# A nanobody against a bacterial addiction module toxin

The nanobody covers a patch of this bacterial addiction module toxin where helices lie beside strands, near the start of the chain. Hydrophobic side chains mix there with polar and charged ones. All structures and effects below come from computational prediction, so real binding may differ.

Target: MYQVILEEPVQRQIRKLDPFVQKRLFRALVKLEKNPRAAGTKKLRGINDLYRLRVGDFRVLYQIEDDKLFVLVVALGHRRDIYRF

Starting nanobody: QVQLQQSGGGLVQAGGSLRLSCAASGRTFSRYAVGWFRQAPGKEREFVGGINLLFDVTTYADSVRGRFTISRDDAKATVYLQMNSLKPEDTAVYYCATGRGSLGEGFASGDPIWGQGTQVTVSS

Predicted starting complex, target first:
């Protein structure tokens, strides 16, 4: 099972979200513990093993470190804030 | 490092209540969830319930649902297990635990840190 590490800025963003959005993110992120490459994820071209998971209007960007069984969540963004990924 | 200090156990008659505490000290980076476990003599350690502190989601084992409640006090870095309507079958050593990068089902997976254990004894 993968360890899901959230960078501090991501944790701060999550704490500000509406509870319904938080619970949707929770359910989606729990799935990454079991399989960070499951259906619904996308590997982004040309970036150091960067992956994207869509959760409603939000995008979760993460890296996978298989040798340490880590998923590193590096960004969380709303689709209206396209510059955040 | 993170340490978990437990308190609040003891002896109680059936139907009674106890509140267990699990206080964290040290850095809790990447530890978003706290799980409660128990182990009765001669039995395997079993999951009781847990809380995800980032997402504010609680989970309970079927055997305790409706009788046990998990709450938190962030100012004290403490998680509580309120145990009501206690039965002799609830007699066990209770442990709190937290794992690195654990969100839910793996409450104590990923480099787990365990509290020292607290005895709860429920008499008839």
């Amino acid at each position: 099972m993968y360890q899901v590490i959230l960078e501090e800025p991501v944790q701060r963003q999550i704490r500000k979200l509406d509870p319904f959005v938080q619970k949707r993110l929770f359910r989606a992120l729990v799935k990454l513990e079991k399989n960070p490459r499951a259906a619904g994820t996308k590997k982004l071209r040309g970036i150091n093993d960067l992956y994207r998971l869509r959760v409603g209007d939000f995008r979760v960007l993460y890296q996978i470190e298989d040798d340490k069984l880590f998923v590193l969540v590096v960004a969380l963004g709303h689709r209206r804030d396209i510059y955040r990924f | 490092q993170v340490q978990l200090q437990q308190s609040g156990g003891g002896l109680v008659q059936a139907g009674g209540s106890l509140r267990l505490s699990c206080a964290a000290s040290g850095r809790t980076f990447s530890r978003y969830a706290v799980g409660w476990f128990r182990q009765a003599p001669g039995k395997e350690r079993e999951f009781v319930g847990g809380i995800n502190l980032l997402f504010d989601v609680t989970t309970y084992a079927d055997s305790v649902r409706g009788r046990f409640t998990i709450s938190r006090d962030d100012a004290k870095a403490t998680v509580y297990l309120q145990m009501n309507s206690l039965k002799p079958e609830d007699t066990a050593v209770y442990y709190c635990a937290t794992g690195r990068g654990s969100l839910g089902e793996g409450f104590a997976s990923g480099d787990p840190i365990w509290g020292q254990g607290t005895q709860v004894t429920v008499s008839s």

Numbering runs sequentially along each chain and follows no antibody scheme. Mutations are always in the nanobody, and toxin residues are marked "target". Each mutant is made from the running best and compared with it.

## D56N

Q: D56, in CDR2, has no steady contact with the target. What does D56N do?

A: Predicted affinity increases greatly, and this mutant becomes the running best. N56 hydrogen bonds to target Q22. That bond may help, as may removing a negative charge beside the interface.

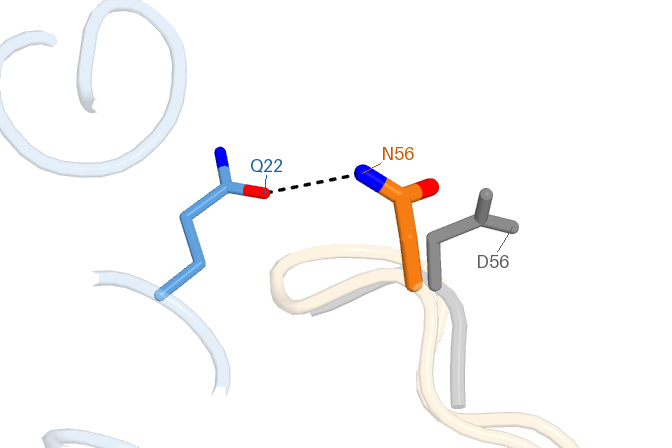
D56N near target Q22, with the old side chain in gray, the new one in orange and the target in blue. Dashes in these pictures mark polar contacts in a single prediction; the text goes by what most predictions agree on, which may be fewer bonds.

## Y32S/F55Q/G104R

Q: Y32 in CDR1 hydrogen bonds to the backbone of target L6 and lies against target L6 and Q11. F55 in CDR2 nestles among target L6, I14, Q22, L25, F26 and L29, while G104 in CDR3 grazes target F26, V30 and E33. How does Y32S/F55Q/G104R fare?

A: It is a far poorer predicted binder and is dropped. No reliable binding arrangement emerges. Putting polar glutamine in so hydrophobic a site is a plausible cause, though any of the three mutations could contribute.

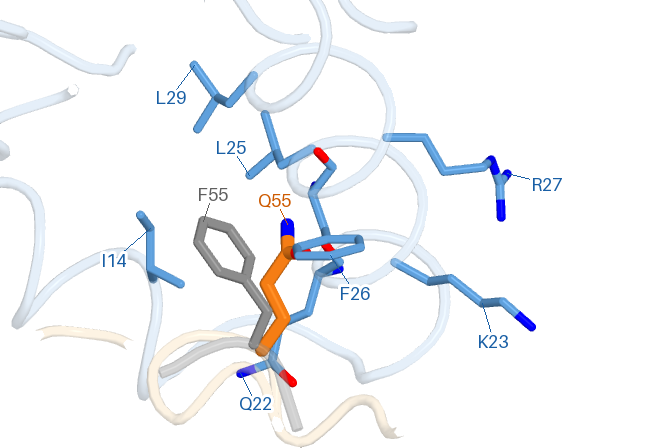
F55Q laid onto the earlier design's pose, with target I14, Q22, L25, F26 and L29.

## S30G/S102I/G106S

Q: S30 in CDR1 rests on target I5. In CDR3, S102 brushes target E33 and G106 brushes target M1. What follows from S30G/S102I/G106S?

A: The mutant is predicted to bind more tightly and becomes the running best. I102 contacts target V4, L6, F26, L29 and V30, taking over from G101 a backbone hydrogen bond to target V4. L103 gives up target V4 and L29. S106 hydrogen bonds to target E33, and R100 now meets target I5, while G30 only skims target Q11. Isoleucine probably suits this hydrophobic cluster, but its share of the gain is not isolated.

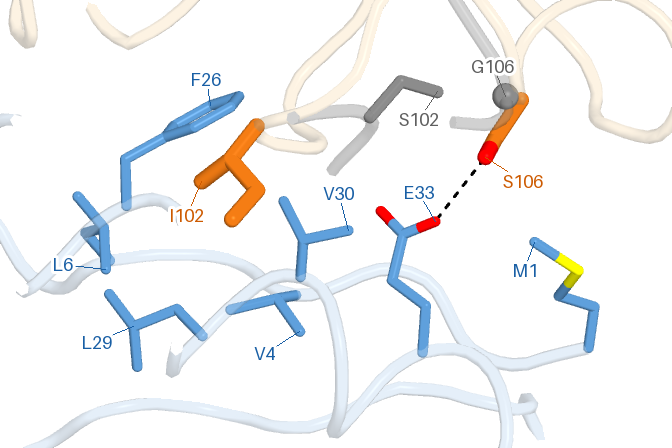
S102I and G106S with target V4, L6, F26, L29, V30 and E33.

## S109T

Q: S109, in CDR3, makes no lasting target contact. Does S109T matter?

A: Predicted affinity is essentially unchanged, and the mutation is not kept. T109 makes no lasting contact either. The N56 bond to target Q22 disappears, suggesting that this bond alone does not explain the benefit of D56N.

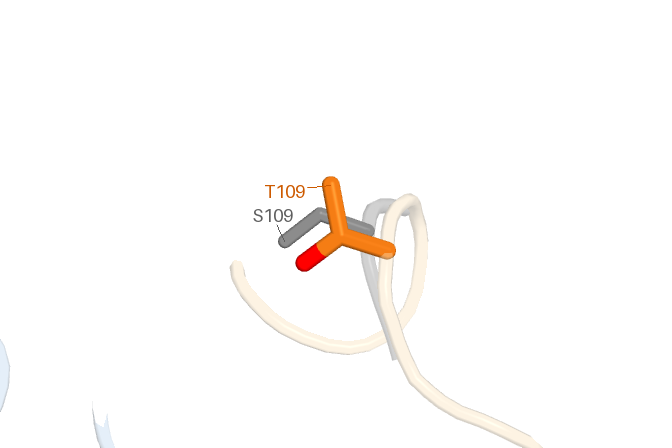
S109T, with no target residue close enough to be drawn.

## Y32N/L54I/S109T

Q: Y32 now leans on target Q11, L54 in CDR2 sits against target Q11, I14 and R15, and S109 has no steady partner. What is expected of Y32N/L54I/S109T?

A: It is expected to be a weaker binder, so the running best stays. I54 keeps leucine's partners, N32 hardly reaches target Q11, and T109 grazes target Q3. The N56 bond is absent. Losing the tyrosine ring may cost some packing, but no single mutation can be blamed.

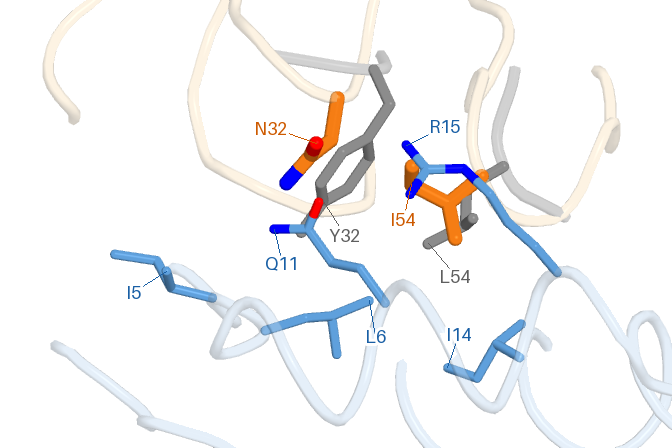
L54I and Y32N with target L6, Q11, I14 and R15.

## R100G

Q: R100, in CDR3, lies against target I5. What happens with R100G?

A: This mutation is predicted to be very damaging and is discarded. G100 only brushes target Q3, I102 loses target L6, and the S106 bond to target E33 breaks. Arginine's long side chain probably both covers target I5 and steadies the loop, which glycine would leave more flexible.

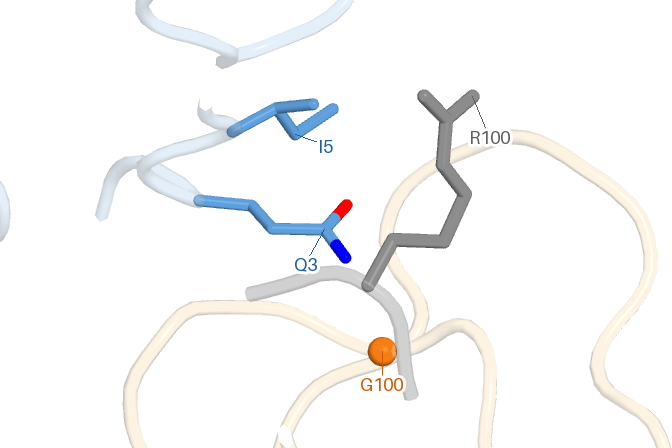
R100G with target Q3 and I5.

## R31N/Y32N/L54I

Q: R31 in CDR1 has no steady contact, Y32 touches target Q11, and L54 touches target Q11, I14 and R15. How does R31N/Y32N/L54I compare?

A: The combination is predicted to be tolerated, with no clear gain, and is not kept. N31 stays clear of the target, N32 skims target Q11, I54 holds the same partners, and the N56 bond is lost. The contacts do not explain why this fares better than Y32N/L54I/S109T, but losing Y32 is evidently not always costly.

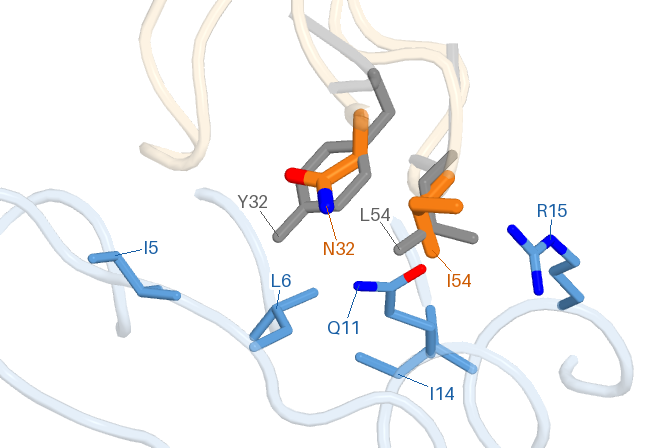
L54I and Y32N with target I5, L6, Q11, I14 and R15.

## L54F/F107Y/D111L

Q: L54 meets target Q11, I14 and R15. In CDR3, F107 grazes target Q3 and D111 has no steady contact. What does L54F/F107Y/D111L do?

A: Predicted affinity decreases sharply, and the mutant is dropped. F54 adds target L6, and R31 gains a salt bridge to target E8, but F55 loses target I14, L25 and L29. Neither Y107 nor L111 engages the target. The bulkier ring at 54 may push its neighbour out of the hydrophobic site.

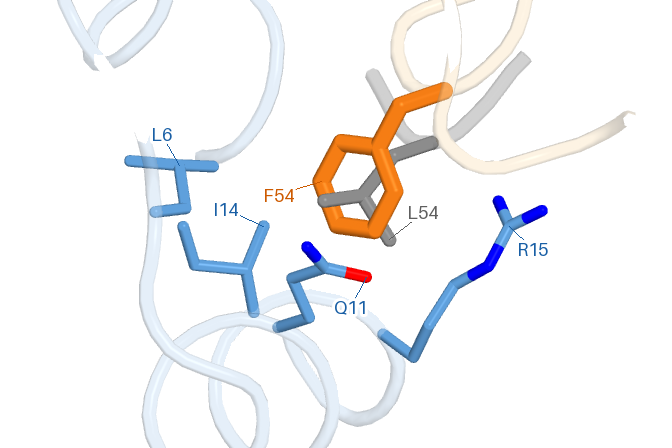
L54F with target L6, Q11, I14 and R15.

## R31N/L53W/L54I

Q: Neither R31 nor the CDR2 residue L53 contacts the target steadily, while L54 lies on target Q11, I14 and R15. What comes of R31N/L53W/L54I?

A: This is a better predicted binder and becomes the running best. I54 reaches target L6 as well as the earlier partners, while N31 and W53 make no steady contact. L54I did not add this contact in earlier combinations, so keeping Y32 or an indirect effect of W53 on the loop may matter.

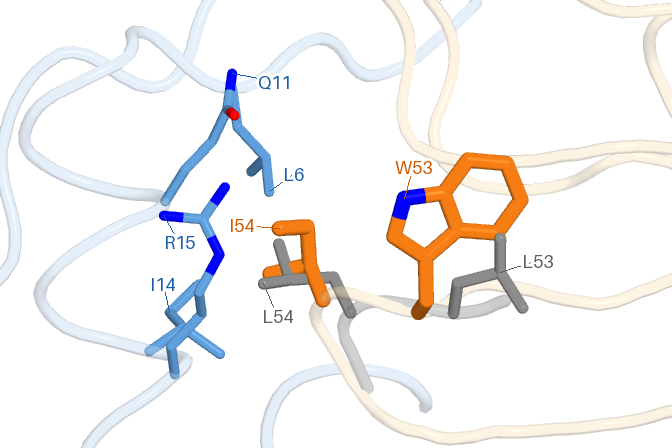
L54I and L53W with target L6, Q11, I14 and R15.

## N56Q/G101Q/L103R

Q: N56 hydrogen bonds to target Q22. In CDR3, G101 skims target Q3, V4 and I5, and L103 covers target F26, V30 and E33. How does N56Q/G101Q/L103R fare?

A: It is predicted to bind much more weakly and is set aside. The model cannot place it with confidence. Glutamine at 101 may crowd the target strand, and arginine at 103 may suit the hydrophobic residues poorly despite the nearby glutamate.

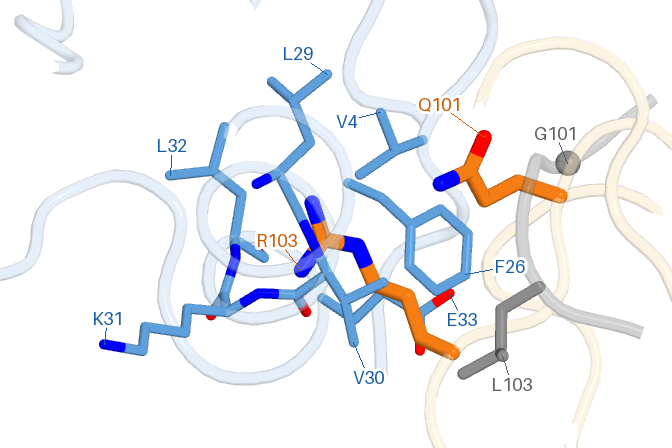
L103R and G101Q laid onto the earlier design's pose, with target V4, F26, V30 and E33.

## Y32G/F55W/I102K

Q: Y32 again bonds to the backbone of target L6 and touches target L6 and Q11. F55 and I102 fill the hydrophobic patch around target L6, F26 and L29. What is the effect of Y32G/F55W/I102K?

A: A much weaker binder is expected, and the running best stands. No dependable pose is found. Tryptophan may be too large, lysine would bring charge into a nonpolar site, and glycine removes the ring at 32, but these effects cannot be separated.

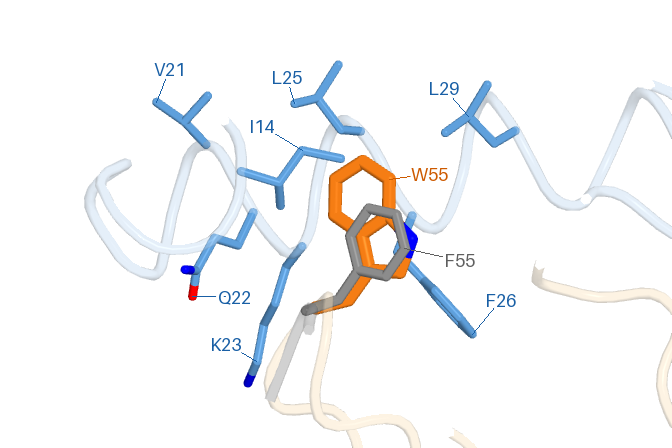
F55W laid onto the earlier design's pose, with target I14, Q22, L25, F26 and L29.

## S109T

Q: S109 still has no steady contact. What does S109T do in the present running best?

A: It is predicted to be neutral and is not carried forward. T109 also stays off the target, so an extra methyl group here seems to matter little.

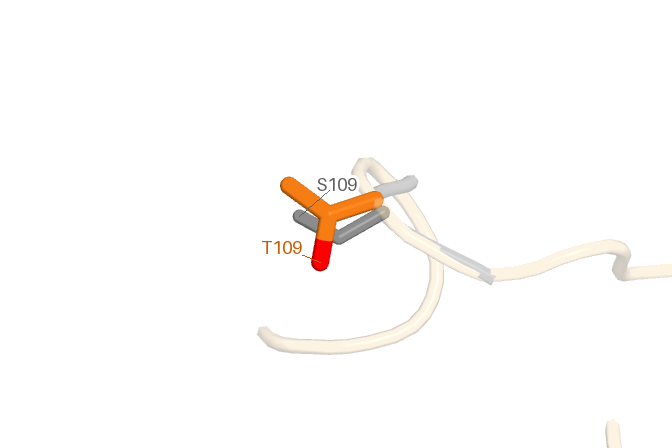
S109T, with no target residue near enough to be shown.

## R100W/G101T/S106R

Q: R100 rests on target I5, G101 brushes target Q3, V4 and I5, and S106 hydrogen bonds to target E33. What follows from R100W/G101T/S106R?

A: Predicted affinity decreases steeply, and the mutant is discarded. Its position on the target is uncertain. All three replacements add bulk, which may keep CDR3 from lying along the target strand.

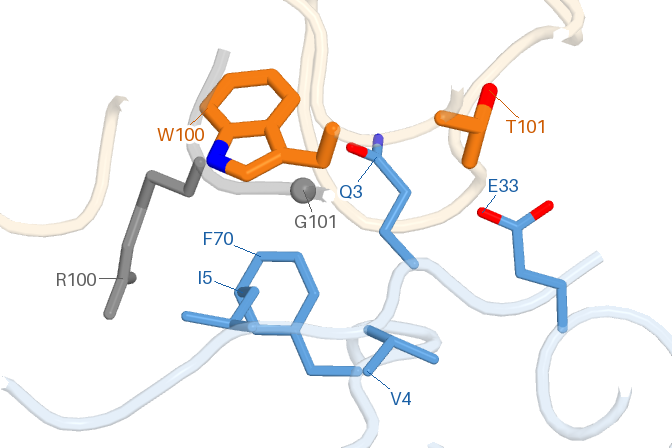
R100W and G101T laid onto the earlier design's pose, with target Q3, V4, I5, E33 and F70.

## Y32V/I102G/S106G

Q: Y32 contacts target L6 and Q11, I102 sits among target V4, L6, F26, L29 and V30, and S106 bonds to target E33. How does Y32V/I102G/S106G compare?

A: It is a far poorer predicted binder and is not kept. G102 and G106 make backbone hydrogen bonds to target V4 and E33, respectively, but isoleucine's packing is gone and V32 only grazes target Q11. L103 picks up target V4 and L29, while R100 loses target I5. Backbone bonds apparently cannot make up for the missing side chains.

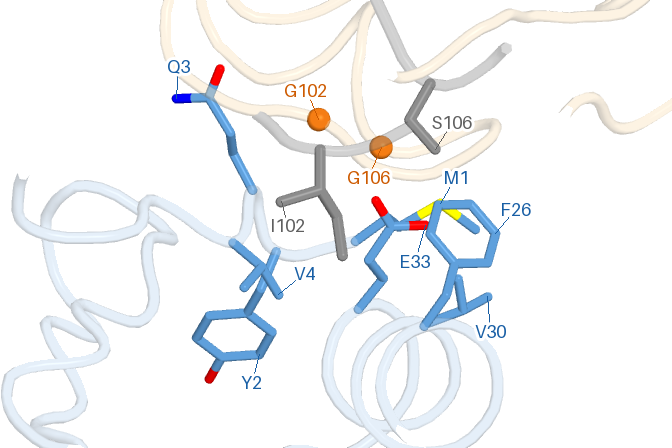
I102G and S106G with target V4, F26, V30 and E33.

## L103Y

Q: L103 lies across target F26, V30 and E33. What does L103Y change?

A: The mutation is predicted to be tolerated without benefit, so leucine stays. Y103 touches the same residues, suggesting room for a ring that offers similar nonpolar surface.

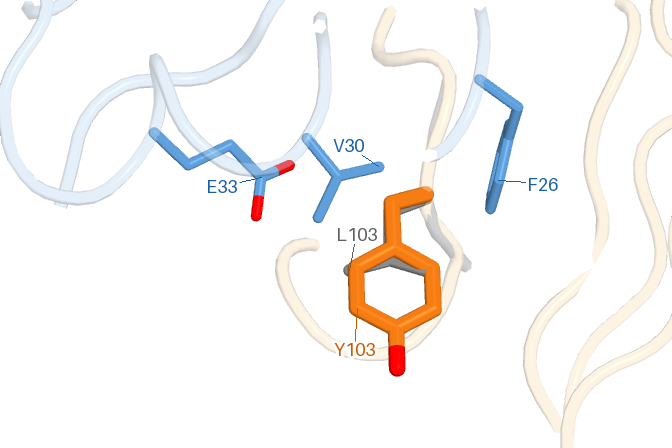
L103Y with target F26, V30 and E33.

## I54V/V57I/L103E

Q: I54 meets target L6, Q11, I14 and R15, V57 in CDR2 meets target F26, and L103 meets target F26, V30 and E33. What is expected of I54V/V57I/L103E?

A: The mutant is predicted to bind far more weakly and is dropped. I57 keeps target F26, but the shorter V54 loses target L6 and R15. E103 puts a negative charge beside target E33, and the hydrogen bonds from I102 and S106 vanish. Charge repulsion and reduced packing are both plausible causes.

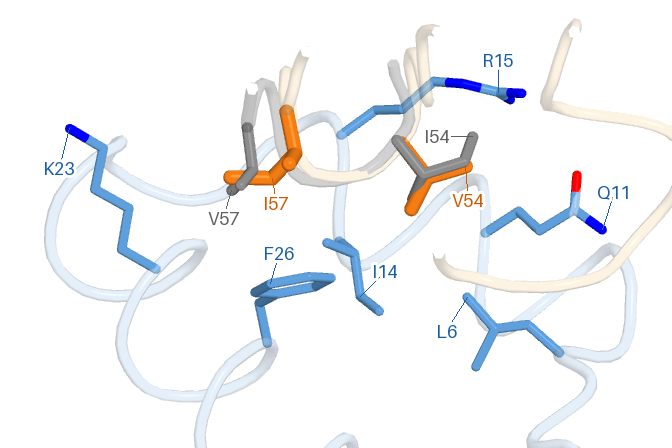
I54V and V57I with target L6, Q11, I14, R15 and F26.

## Y32K/N52G/L103M

Q: Y32 engages target L6 and Q11, N52 in CDR2 rests on target F26, and L103 covers target F26, V30 and E33. How does Y32K/N52G/L103M fare?

A: The combination is predicted to be very damaging, leaving the running best in place. K32 and G52 make no steady contact, and M103 merely brushes target F26. Other CDR2 residues lose target R15 and Q22, so the cost probably reflects loosening across all three loops.

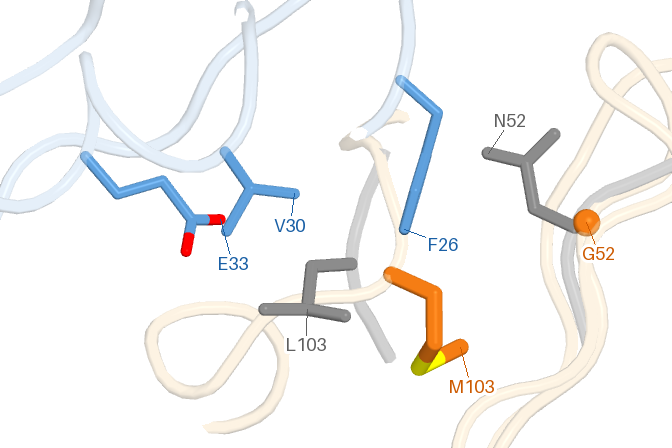
L103M and N52G with target F26, V30 and E33.

## I102Y

Q: I102 forms a backbone hydrogen bond with target V4 and fits among target V4, L6, F26, L29 and V30. What does I102Y do?

A: Predicted affinity decreases greatly, and isoleucine is retained. Y102 holds no steady contact, and I54, F55 and L103 each lose a partner. The site probably cannot accommodate a large ring with a polar tip.

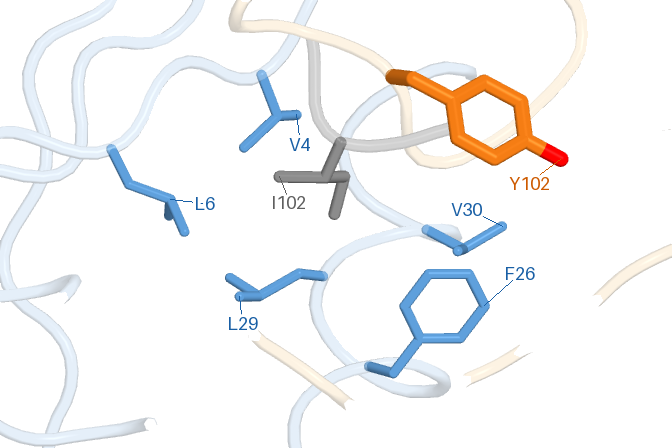
I102Y with target V4, L6, F26, L29 and V30.

## The overall best design

The overall best carries S30G/R31N/L53W/L54I/D56N/S102I/G106S. It is a far better predicted binder than the starting nanobody, and its interface is modelled with confidence.

Final nanobody: QVQLQQSGGGLVQAGGSLRLSCAASGRTFGNYAVGWFRQAPGKEREFVGGINWIFNVTTYADSVRGRFTISRDDAKATVYLQMNSLKPEDTAVYYCATGRGILGESFASGDPIWGQGTQVTVSS

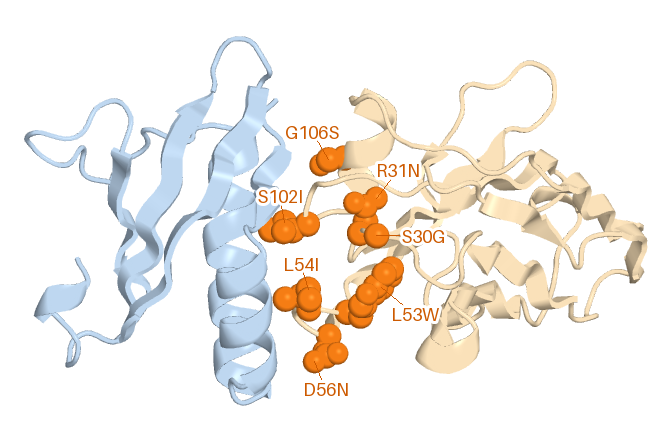
The final complex, with the target in pale blue, the nanobody in pale orange and the side chains that differ from the start as orange spheres.

## What this target wants from a binder

The predictions favor closely fitted hydrophobic side chains over target V4, L6, I14, L25, F26, L29 and V30. Nanobody F55 and I102 carry this core, flanked by isoleucine at 54 and leucine or tyrosine at 103, with N52 and V57 against target F26.

Around the core, they favor arginine at 100 over target I5, asparagine over aspartate at 56 near target Q22, and a small hydrogen-bonding serine at 106 by target E33. Y32 supplies packing and a bond to the target L6 backbone, although one combination tolerates its loss. Position 109 accepts serine or threonine.

The clearest changes to avoid are glycine at 100 and tyrosine at 102, each predicted to be very damaging alone. Evidence from combined mutations also argues, less firmly, against charge at 102 or 103, a side chain at 101, a ring at 54, and replacing F55.